Target, a protein containing a thiamine pyrophosphate enzyme N-terminal TPP-binding domain, from a Candidatus Gottesmanbacteria bacterium: MKKSLYQQFKAEGFNFFIGVPCSGLKDFIKEAQDDRDNIYIPVPREDTAVAIAVGSYFTGKKPLVFMQNSGLGNVVNITTSLLQPYRIPIHFLISVRKKPFEHEFMYKITKKLIKVLGWYNNIFLIEAKDD

Starting antibody Fv, with each chain numbered sequentially: VH: QVQLVQSGAEVKKPGASVKVSCKASGYDFLIPEDNWVRQATGQGLEWMGGMDSFFDEAGYAQKFQGRVTMTTNTAISTAYMELSSLRSEDTAVYYCVRHNFLGGRPLFNDRSAPWGQGTLVTVSS VL: QSVLTQPPSASGTPGQRVTISCSGSSSNIGDEGVSWYQQLPGTAPKLLIYSNDKRPSGVPDRFSGSKSGTSASLAIGGLQSEDEADYYCAAGDDSDDDAWVFGGGTRLTVL

Predicted starting complex, target first:
């Protein structure tokens, strides 16, 4: 039986799901909301999600921060000033959108920005197939 | 899980081109990078390049710049590697390898990073 | 010449523990996750270790990996005759536009 995206992350031990909801992660979010074994927290900003995830990590959870790729802009400071210097292994699930036209620039630079952040070993990318 | 099946062995003359196909079956949620690695008889593994069809990006090892093209046909889940201006030292087994993530890391499907079965390309006059 | 340096051969007897080293630089092993591949004669390589020390499903726990600085190591405990194979380390290398680099391979003989 093929595991869903959520079930694959659960099987890897992720048990604290926090992030900015987006349509590209609709099915993932639905499963995280419905799973009584794990914690799901929606927040309004990606850097807030990272901050709370760091807190959960130090209490023994394995957090997964979810966002759309445009949210990478909101995590530059917290990634470069907290996660990287202190080697706090927070993982990101990023839905990548290339349409409509206002998403095109961020789509083109998404992988370059991840490389610049030095965090690519902790990032999962999926295609946003909403619409 | 994803499985990769490559096209059959080829014999080519120096100066010709070869195009090896790699058909993926199965499903993977993560955006993949399809990479090509070759191995001459009795030699080690040599990365040739990779292709990310979602980002429409190909990156080639400097040794192969100008001679290699990597493309995909997403409608039939097939990746291609074409190597031109063949010479005898290009005789090798050519493998396709699927990775998820930047940096060629095999993740998410924790069973394996799938490799194709290999395609022998022999270049002789 | 391979970018990552491995000994060309290694050997052991059944039941022993064998280690295979992999030496790189700050642009690859120093900053990137290390993976290890097993290649049995006549077959495609198979992933043994990713992200320095993680095993995919189906890989026995007698295979383990580690990394220190710019060096990595694969350990094979409880050596078995079917472990006779070629072993390759690999990593990303950011000095050459996200290249994927390999060691030269280590041929393991089980005596």
């Amino acid at each position: 039986m093929k595991k869903s995206l959520y079930q694959q992350f659960k099987a890897e031990g992720f048990n604290f799901f926090i992030g900015v909801p987006c349509s590209g992660l609709k099915d993932f979010i639905k499963e995280a909301q419905d799973d009584r074994d794990n914690i799901y927290i929606p927040v309004p900003r990606e850097d807030t999600a990272v901050a709370i995830a760091v807190g959960s990590y130090f209490t023994g959870k394995k957090p997964l921060v979810f966002m759309q790729n445009s949210g990478l802009g909101n995590v530059v400071n917290i990634t470069t000033s907290l996660l990287q210097p202190y080697r706090i292994p927070i993982h990101f699930l990023i839905s990548v959108r290339k349409k409509p036209f206002e998403h095109e620039f961020m789509y083109k630079i998404t992988k370059k920005l991840i490389k610049v952040l030095g965090w690519y070993n902790n990032i999962f990318l999926i295609e946003a197939k909403d619409d | 899980q994803v499985q990769l099946v490559q096209s059959g062995a080829e014999v080519k003359k120096p100066g010709a081109s070869v195009k090896v196909s790699c058909k993926a079956s199965g499903y993977d949620f993560l955006i993949p990078e399809d990479n090509w690695v070759r191995q001459a008889t009795g030699q080690g593994l040599e990365w040739m390049g990779g292709m990310d069809s979602f980002f429409d990006e190909a990156g080639y090892a400097q040794k192969f710049q100008g001679r290699v093209t990597m493309t995909t046909n997403t409608a039939i889940s097939t990746a291609y590697m074409e190597l031109s201006s063949l010479r005898s030292e290009d005789t090798a087994v050519y493998y396709c390898v699927r990775h998820n993530f930047l940096g060629g890391r095999p993740l998410f499907n924790d069973r394996s990073a799938p490799w194709g079965q290999g395609t022998l390309v022999t270049v002789s006059s | 010449q391979s970018v990552l340096t491995q000994p060309p051969s290694a050997s052991g007897t059944p039941g022993q523990r064998v280690t295979i080293s992999c030496s790189g630089s700050s642009s690859n092993i120093g900053d990137e996750g290390v993976s290890w591949y097993q290649q049995l004669p006549g077959t495609a390589p198979k992933l043994l270790i990713y992200s320095n020390d993680k095993r995919p499903s189906g890989v026995p726990d007698r295979f383990s990996g580690s990394k220190s600085g710019t060096s990595a190591s694969l350990a094979i405990g409880g050596l078995q005759s079917e472990d006779e194979a070629d072993y390759y380390c690999a990593a990303g290398d950011d000095s050459d536009d996200d290249a994927w680099v390999f060691g030269g391979g280590t041929r393991l003989t089980v005596l």

The site on the target takes in a helix bearing Leu5, Gln8 and Phe9, a strand from Phe124 to Glu127, a lysine-rich helix spanning Tyr107 to Lys115, and nearby loops. All structures and shifts in binding described here come from computation, and none has been checked by experiment.

What happens with heavy p.Asp56Glu, p.Glu57Asp and p.Phe108Ile, plus light p.Gly33Pro? Heavy Asp56 grazes target Tyr107, Glu57 pairs with target Lys111, and Phe108 covers target Leu5, Gln8, Phe9 and Phe124. Light Gly33 brushes target Asn121.

Result: The set is predicted to be tolerated, without gain, so the start remains the working design. Heavy Ile108 loses the ring's contacts, and heavy Glu33 its salt bridge. Heavy Glu56 reaching target Lys98 and light Pro33 meeting target Asn121 may compensate.

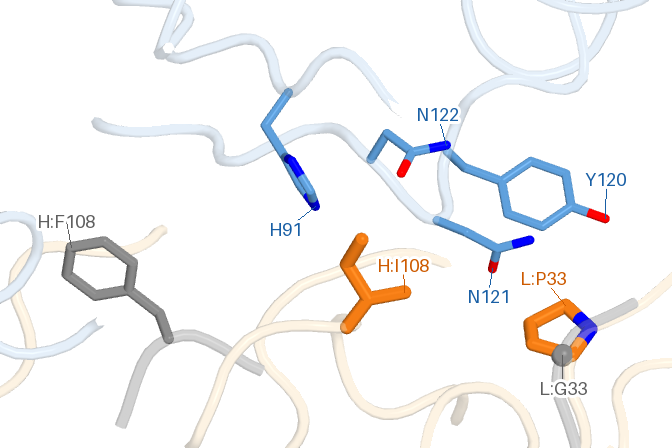
Heavy p.Phe108Ile and light p.Gly33Pro near target His91 and Asn121, with the old binder overlaid on the new pose (old side chains gray, new orange, target blue). The close-ups each come from a single predicted structure, whose polar contacts are dashed; a bond that most other predictions lack is treated as absent in the text.

How do heavy p.Glu33Trp and p.Arg105His fare? Glu33 forms a salt bridge with target Lys111, and Arg105 hydrogen-bonds to the backbone of target Asn121.

Result: The calculation disfavors the pair, which is dropped. Both interactions vanish and the antibody moves, breaking the backbone hydrogen bond between heavy Ile31 and target Leu125. That displacement may be the real cost.

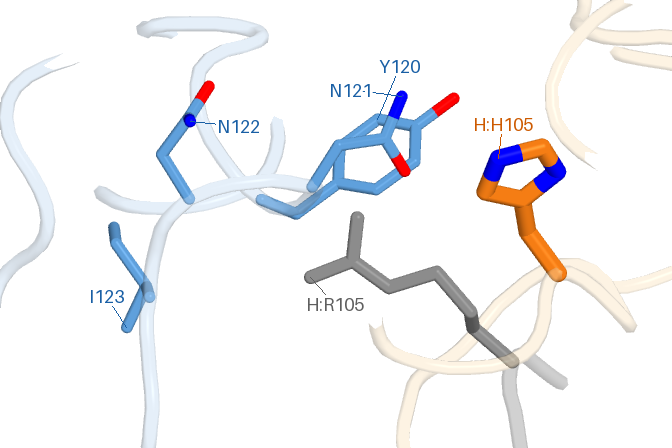
Heavy p.Arg105His beside target Tyr120 to Ile123.

What about heavy p.Phe29Tyr, p.Phe101Leu and p.Leu102Phe with light p.Glu32Asn? Heavy Phe29 lies against target Ser4, Leu5 and Gln8, Phe101 against target Ile123, and Leu102 against target Lys111. Light Glu32 touches and hydrogen-bonds to target Tyr120.

Result: Predicted affinity increases, and this becomes the working design. Heavy Phe102 spreads across target Lys111, Ile114, Lys115 and Tyr120, while Leu101 meets target Lys111 and Tyr29 bonds to the backbone of target Lys3. Light Asn32 keeps its hydrogen bond. Lysine stems offer greasy surface, so the larger ring at heavy 102 plausibly helps, though no change is tested alone.

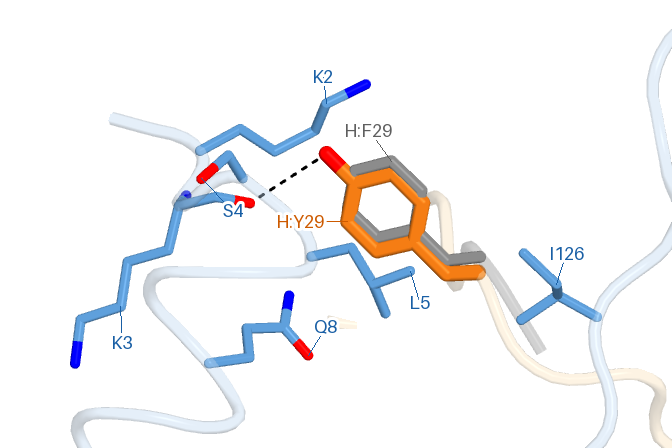
Heavy p.Phe29Tyr among target Lys3, Ser4, Leu5 and Gln8.

Where do heavy p.Tyr29Phe and p.Leu30Tyr lead? Tyr29 has its bond to target Lys3, and Leu30 rests on target Phe124.

Result: The variant scores level with the working design and is not kept. The hydrogen bond goes, and heavy Phe108 slips off target Gln8 and Phe9, but heavy Tyr30 adds target Leu5, Phe9 and Ile126. Gains and losses may cancel.

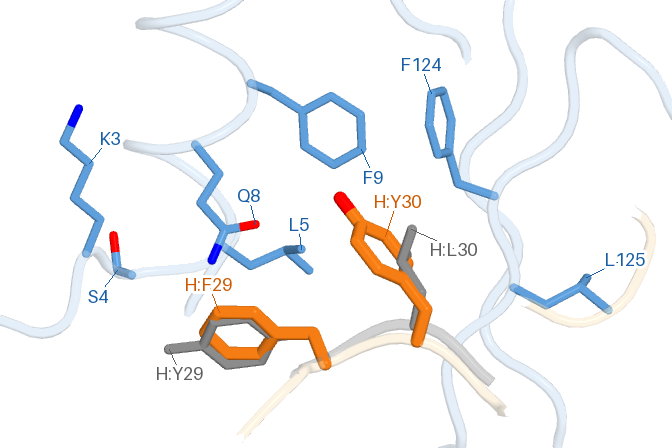
Heavy p.Tyr29Phe and p.Leu30Tyr near target Leu5, Phe9 and Phe124.

What follows from heavy p.Tyr27Thr and p.Phe54Gly? Tyr27 touches target Lys2. Phe54 nestles among target Val96, Lys98, Tyr107 and Glu127, its backbone bonded to that tyrosine.

Result: The pair is predicted to be severely damaging and is discarded. Heavy Thr27 still reaches target Lys2, whereas Gly54 retains only the backbone bond. The missing ring is the likelier cause.

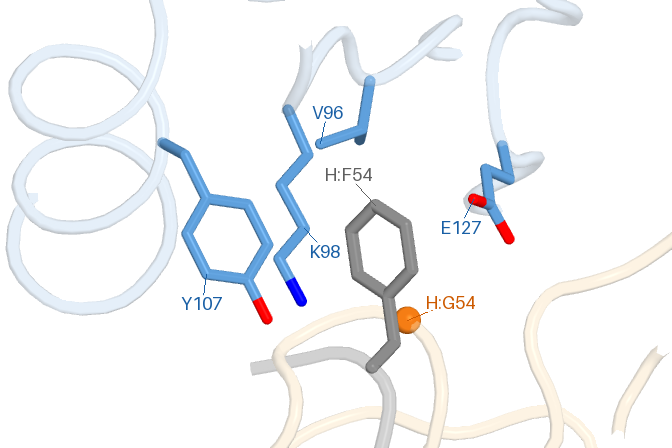
Heavy p.Phe54Gly with target Val96, Lys98, Tyr107 and Glu127.

How does the interface respond to heavy p.Phe55Leu and light p.Asp98Tyr? Heavy Phe55 sits between helix and strands, contacting target Val96, Tyr107, Thr110, Lys111 and Leu125. Light Asp98 pairs with target Lys115.

Result: Predicted affinity decreases, so neither is kept. Heavy Leu55 touches only target Glu104 and Tyr107, and salt bridges from light 98 and heavy Glu57 disappear. Poorer filling and lost charge pairing could both contribute.

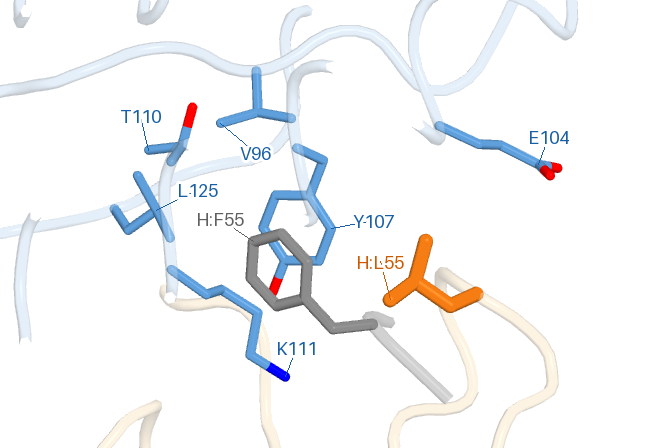
Heavy p.Phe55Leu near target Val96, Glu104, Tyr107 and Leu125.

What do light p.Asp53Asn and p.Asp94Ser do? Asp53 has no lasting partner, while Asp94 hydrogen-bonds to target Tyr120.

Result: The calculation is indifferent, and the working design stands. Neither new residue holds on to the target, suggesting that this hydrogen bond is dispensable.

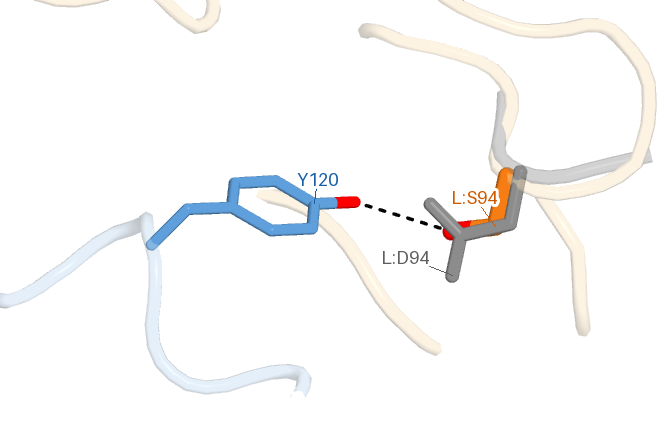
Light p.Asp94Ser beside target Tyr120.

What comes of heavy p.Leu107Ile and light p.Gly33Tyr? Heavy Leu107 makes no consistent contact, and light Gly33 only skims target Asn121.

Result: The pair is favored by the calculation and carried forward. Light Tyr33 hydrogen-bonds to target His91, while heavy Ile107 stays uninvolved. Heavy Tyr29 trades its bond to target Lys3 for contact with target Lys2. The light tyrosine's reach probably explains the gain, though the two changes are not separated.

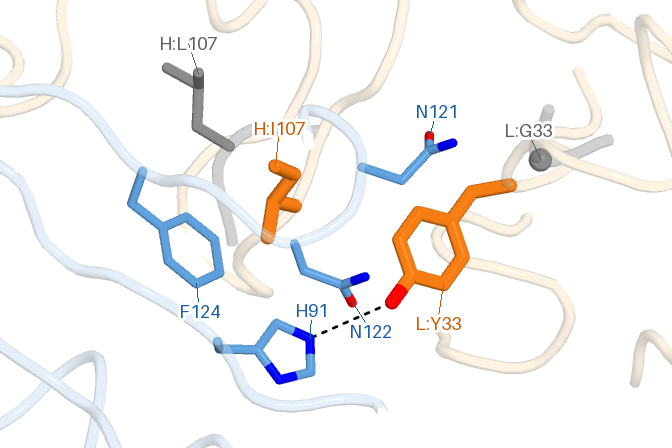
Light p.Gly33Tyr and heavy p.Leu107Ile near target His91, Asn121 and Phe124.

How about heavy p.Leu30Ile and light p.Asp94Lys? The old residues contact target Phe124 and Tyr120, respectively.

Result: Predicted affinity holds steady, and the changes are set aside. Heavy Ile30 adds target Phe9, and light Lys94 leans on target Tyr120 while bonding to the backbone of target Gly118. Even charge reversal seems acceptable here.

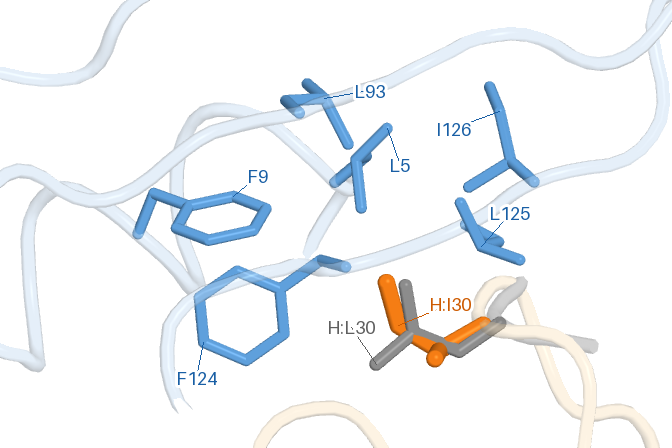
Heavy p.Leu30Ile near target Phe9 and Phe124.

What is the effect of heavy p.Asn109Phe and light p.Asp94Val? Heavy Asn109 is just within reach of target Glu12, and light Asp94 bonds to target Tyr120.

Result: This too is predicted to be tolerated, with no gain to keep. Light Val94 rests against target Tyr120. Heavy Phe109 meets target Gln8 and Phe9, but heavy Phe108 lets go of the latter, so one ring may simply replace another.

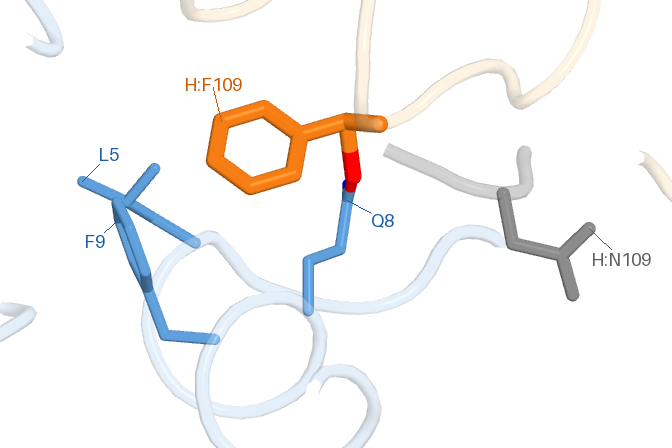
Heavy p.Asn109Phe by target Leu5, Gln8 and Phe9, with the old binder overlaid on the new pose.

How do heavy p.Phe55Val and light p.Asp97Ser compare? Heavy Phe55 spans the gap from target Val96 to Lys111, while light Asp97 grazes target Lys115.

Result: The variant scores below the working design and is dropped. The antibody repositions, and heavy Val55 contacts target Glu104, Tyr107 and Lys108. Like leucine, it abandons target Val96 and Leu125, suggesting that smaller aliphatic side chains cannot fill this space.

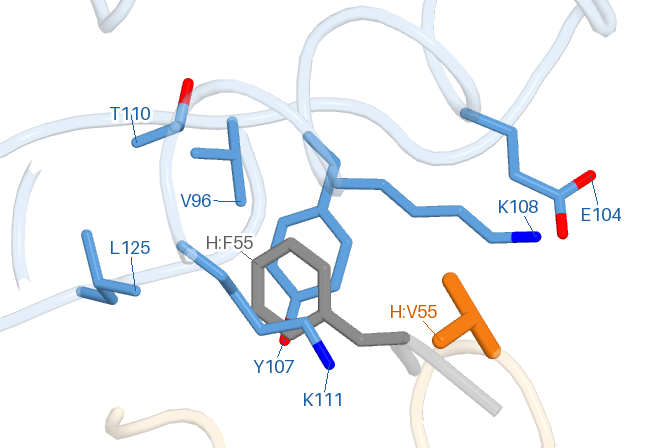
Heavy p.Phe55Val near target Val96, Glu104, Tyr107 and Lys108.

What happens with heavy p.Phe55Arg and p.Phe102Tyr alongside light p.Asp31Phe and p.Asp98Glu? Both heavy rings touch target Lys111 and Leu125 from their respective patches. Light Asp31 makes a backbone hydrogen bond with target Asn121, and Asp98 pairs with target Lys115.

Result: The calculation strongly disfavors the set, and it is discarded. No reliable binding arrangement emerges, so contacts cannot explain the loss. Arginine in a greasy space beside a lysine is one suspect.

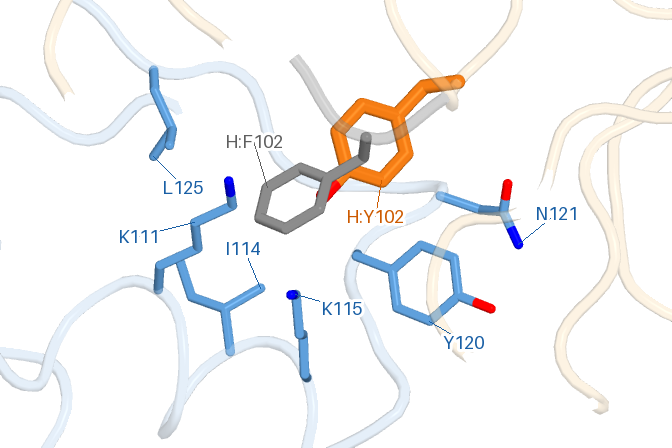
Heavy p.Phe102Tyr near target Lys111, Ile114 and Tyr120, with the variant overlaid on the earlier design's pose.

And heavy p.Leu30Asp with p.Phe54Tyr? Leu30 lies on target Phe124, and Phe54 occupies its niche between target Val96, Lys98, Tyr107 and Glu127.

Result: Predicted affinity decreases sharply, and the working design stays. The modelled placement is too uncertain to read. Burying a charge at heavy 30, where tyrosine and isoleucine are tolerated, may be costly, or the added hydroxyl may not fit.

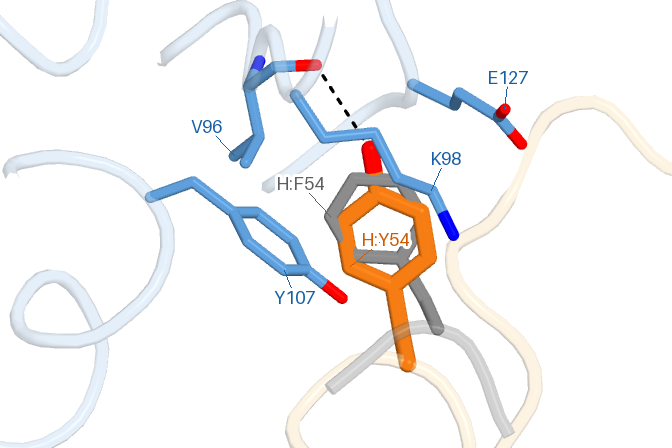
Heavy p.Phe54Tyr with target Val96, Lys98, Tyr107 and Glu127.

What about heavy p.Ile31Asn, p.Ile107Ser, p.Asn109Asp and p.Arg111Tyr? Ile31 lies along target Leu125, Ile126 and Glu127, bonded backbone to backbone with the leucine. Ile107 is free, while Asn109 and Arg111 brush target Glu12 and Gln8, respectively.

Result: The variant scores far below the working design and is not kept. The antibody settles differently, and heavy Asn31 holds only target Leu125. Heavy Ser107 gains a backbone bond with target Glu12, but heavy Tyr27 and Tyr29 leave target Lys2. A weakened grip on the strand is a plausible cause.

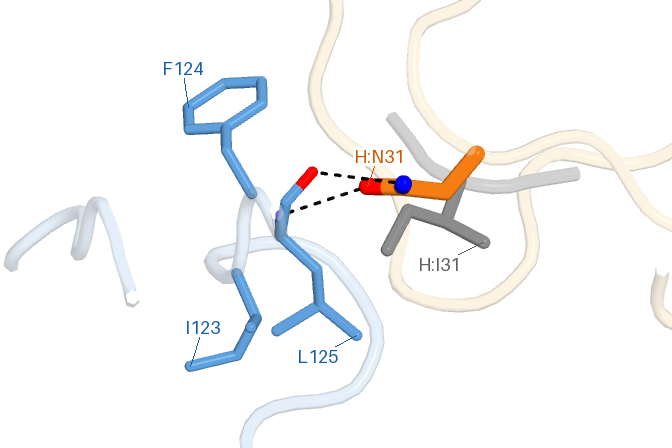
Heavy p.Ile31Asn beside target Ile123, Phe124 and Leu125, with the old binder overlaid on the new pose.

The best design carries heavy p.Phe29Tyr, p.Phe101Leu, p.Leu102Phe and p.Leu107Ile, with light p.Glu32Asn and p.Gly33Tyr. It scores far above the start, with a confidently predicted interface.

Final sequence: VH: QVQLVQSGAEVKKPGASVKVSCKASGYDYLIPEDNWVRQATGQGLEWMGGMDSFFDEAGYAQKFQGRVTMTTNTAISTAYMELSSLRSEDTAVYYCVRHNLFGGRPIFNDRSAPWGQGTLVTVSS VL: QSVLTQPPSASGTPGQRVTISCSGSSSNIGDNYVSWYQQLPGTAPKLLIYSNDKRPSGVPDRFSGSKSGTSASLAIGGLQSEDEADYYCAAGDDSDDDAWVFGGGTRLTVL

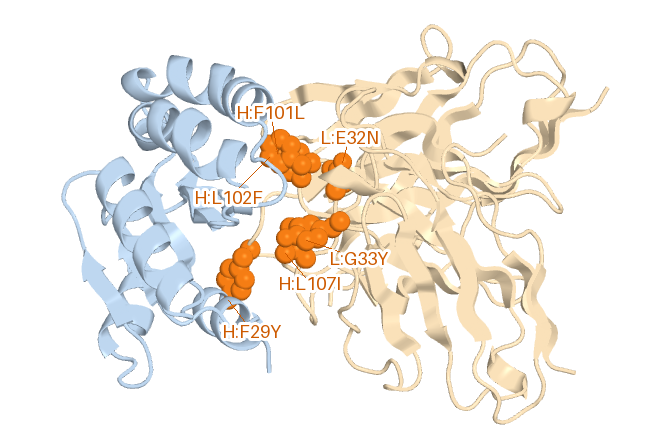
The final complex, with the target pale blue, the binder pale orange and side chains that differ from the start as orange spheres.

For this target, the predictions favor phenylalanines at heavy 54, 55 and 102, covering target Val96, Leu125 and the lysine-rich helix. They favor isoleucine at heavy 31, with its backbone bonded to the target strand, and an uncharged, greasy side chain at heavy 30. Around this core, the best design uses light Tyr33 to reach target His91, and acids at heavy 52, heavy 57 and light 98 to meet the helix's lysines. Light 94 is permissive, and extra contacts near target Phe9 bring no clear predicted gain. Although every trial combines changes, the pattern argues against shrinking the rings at heavy 54 and 55, or putting charged or more polar groups at heavy 30, 31, 54 and 55.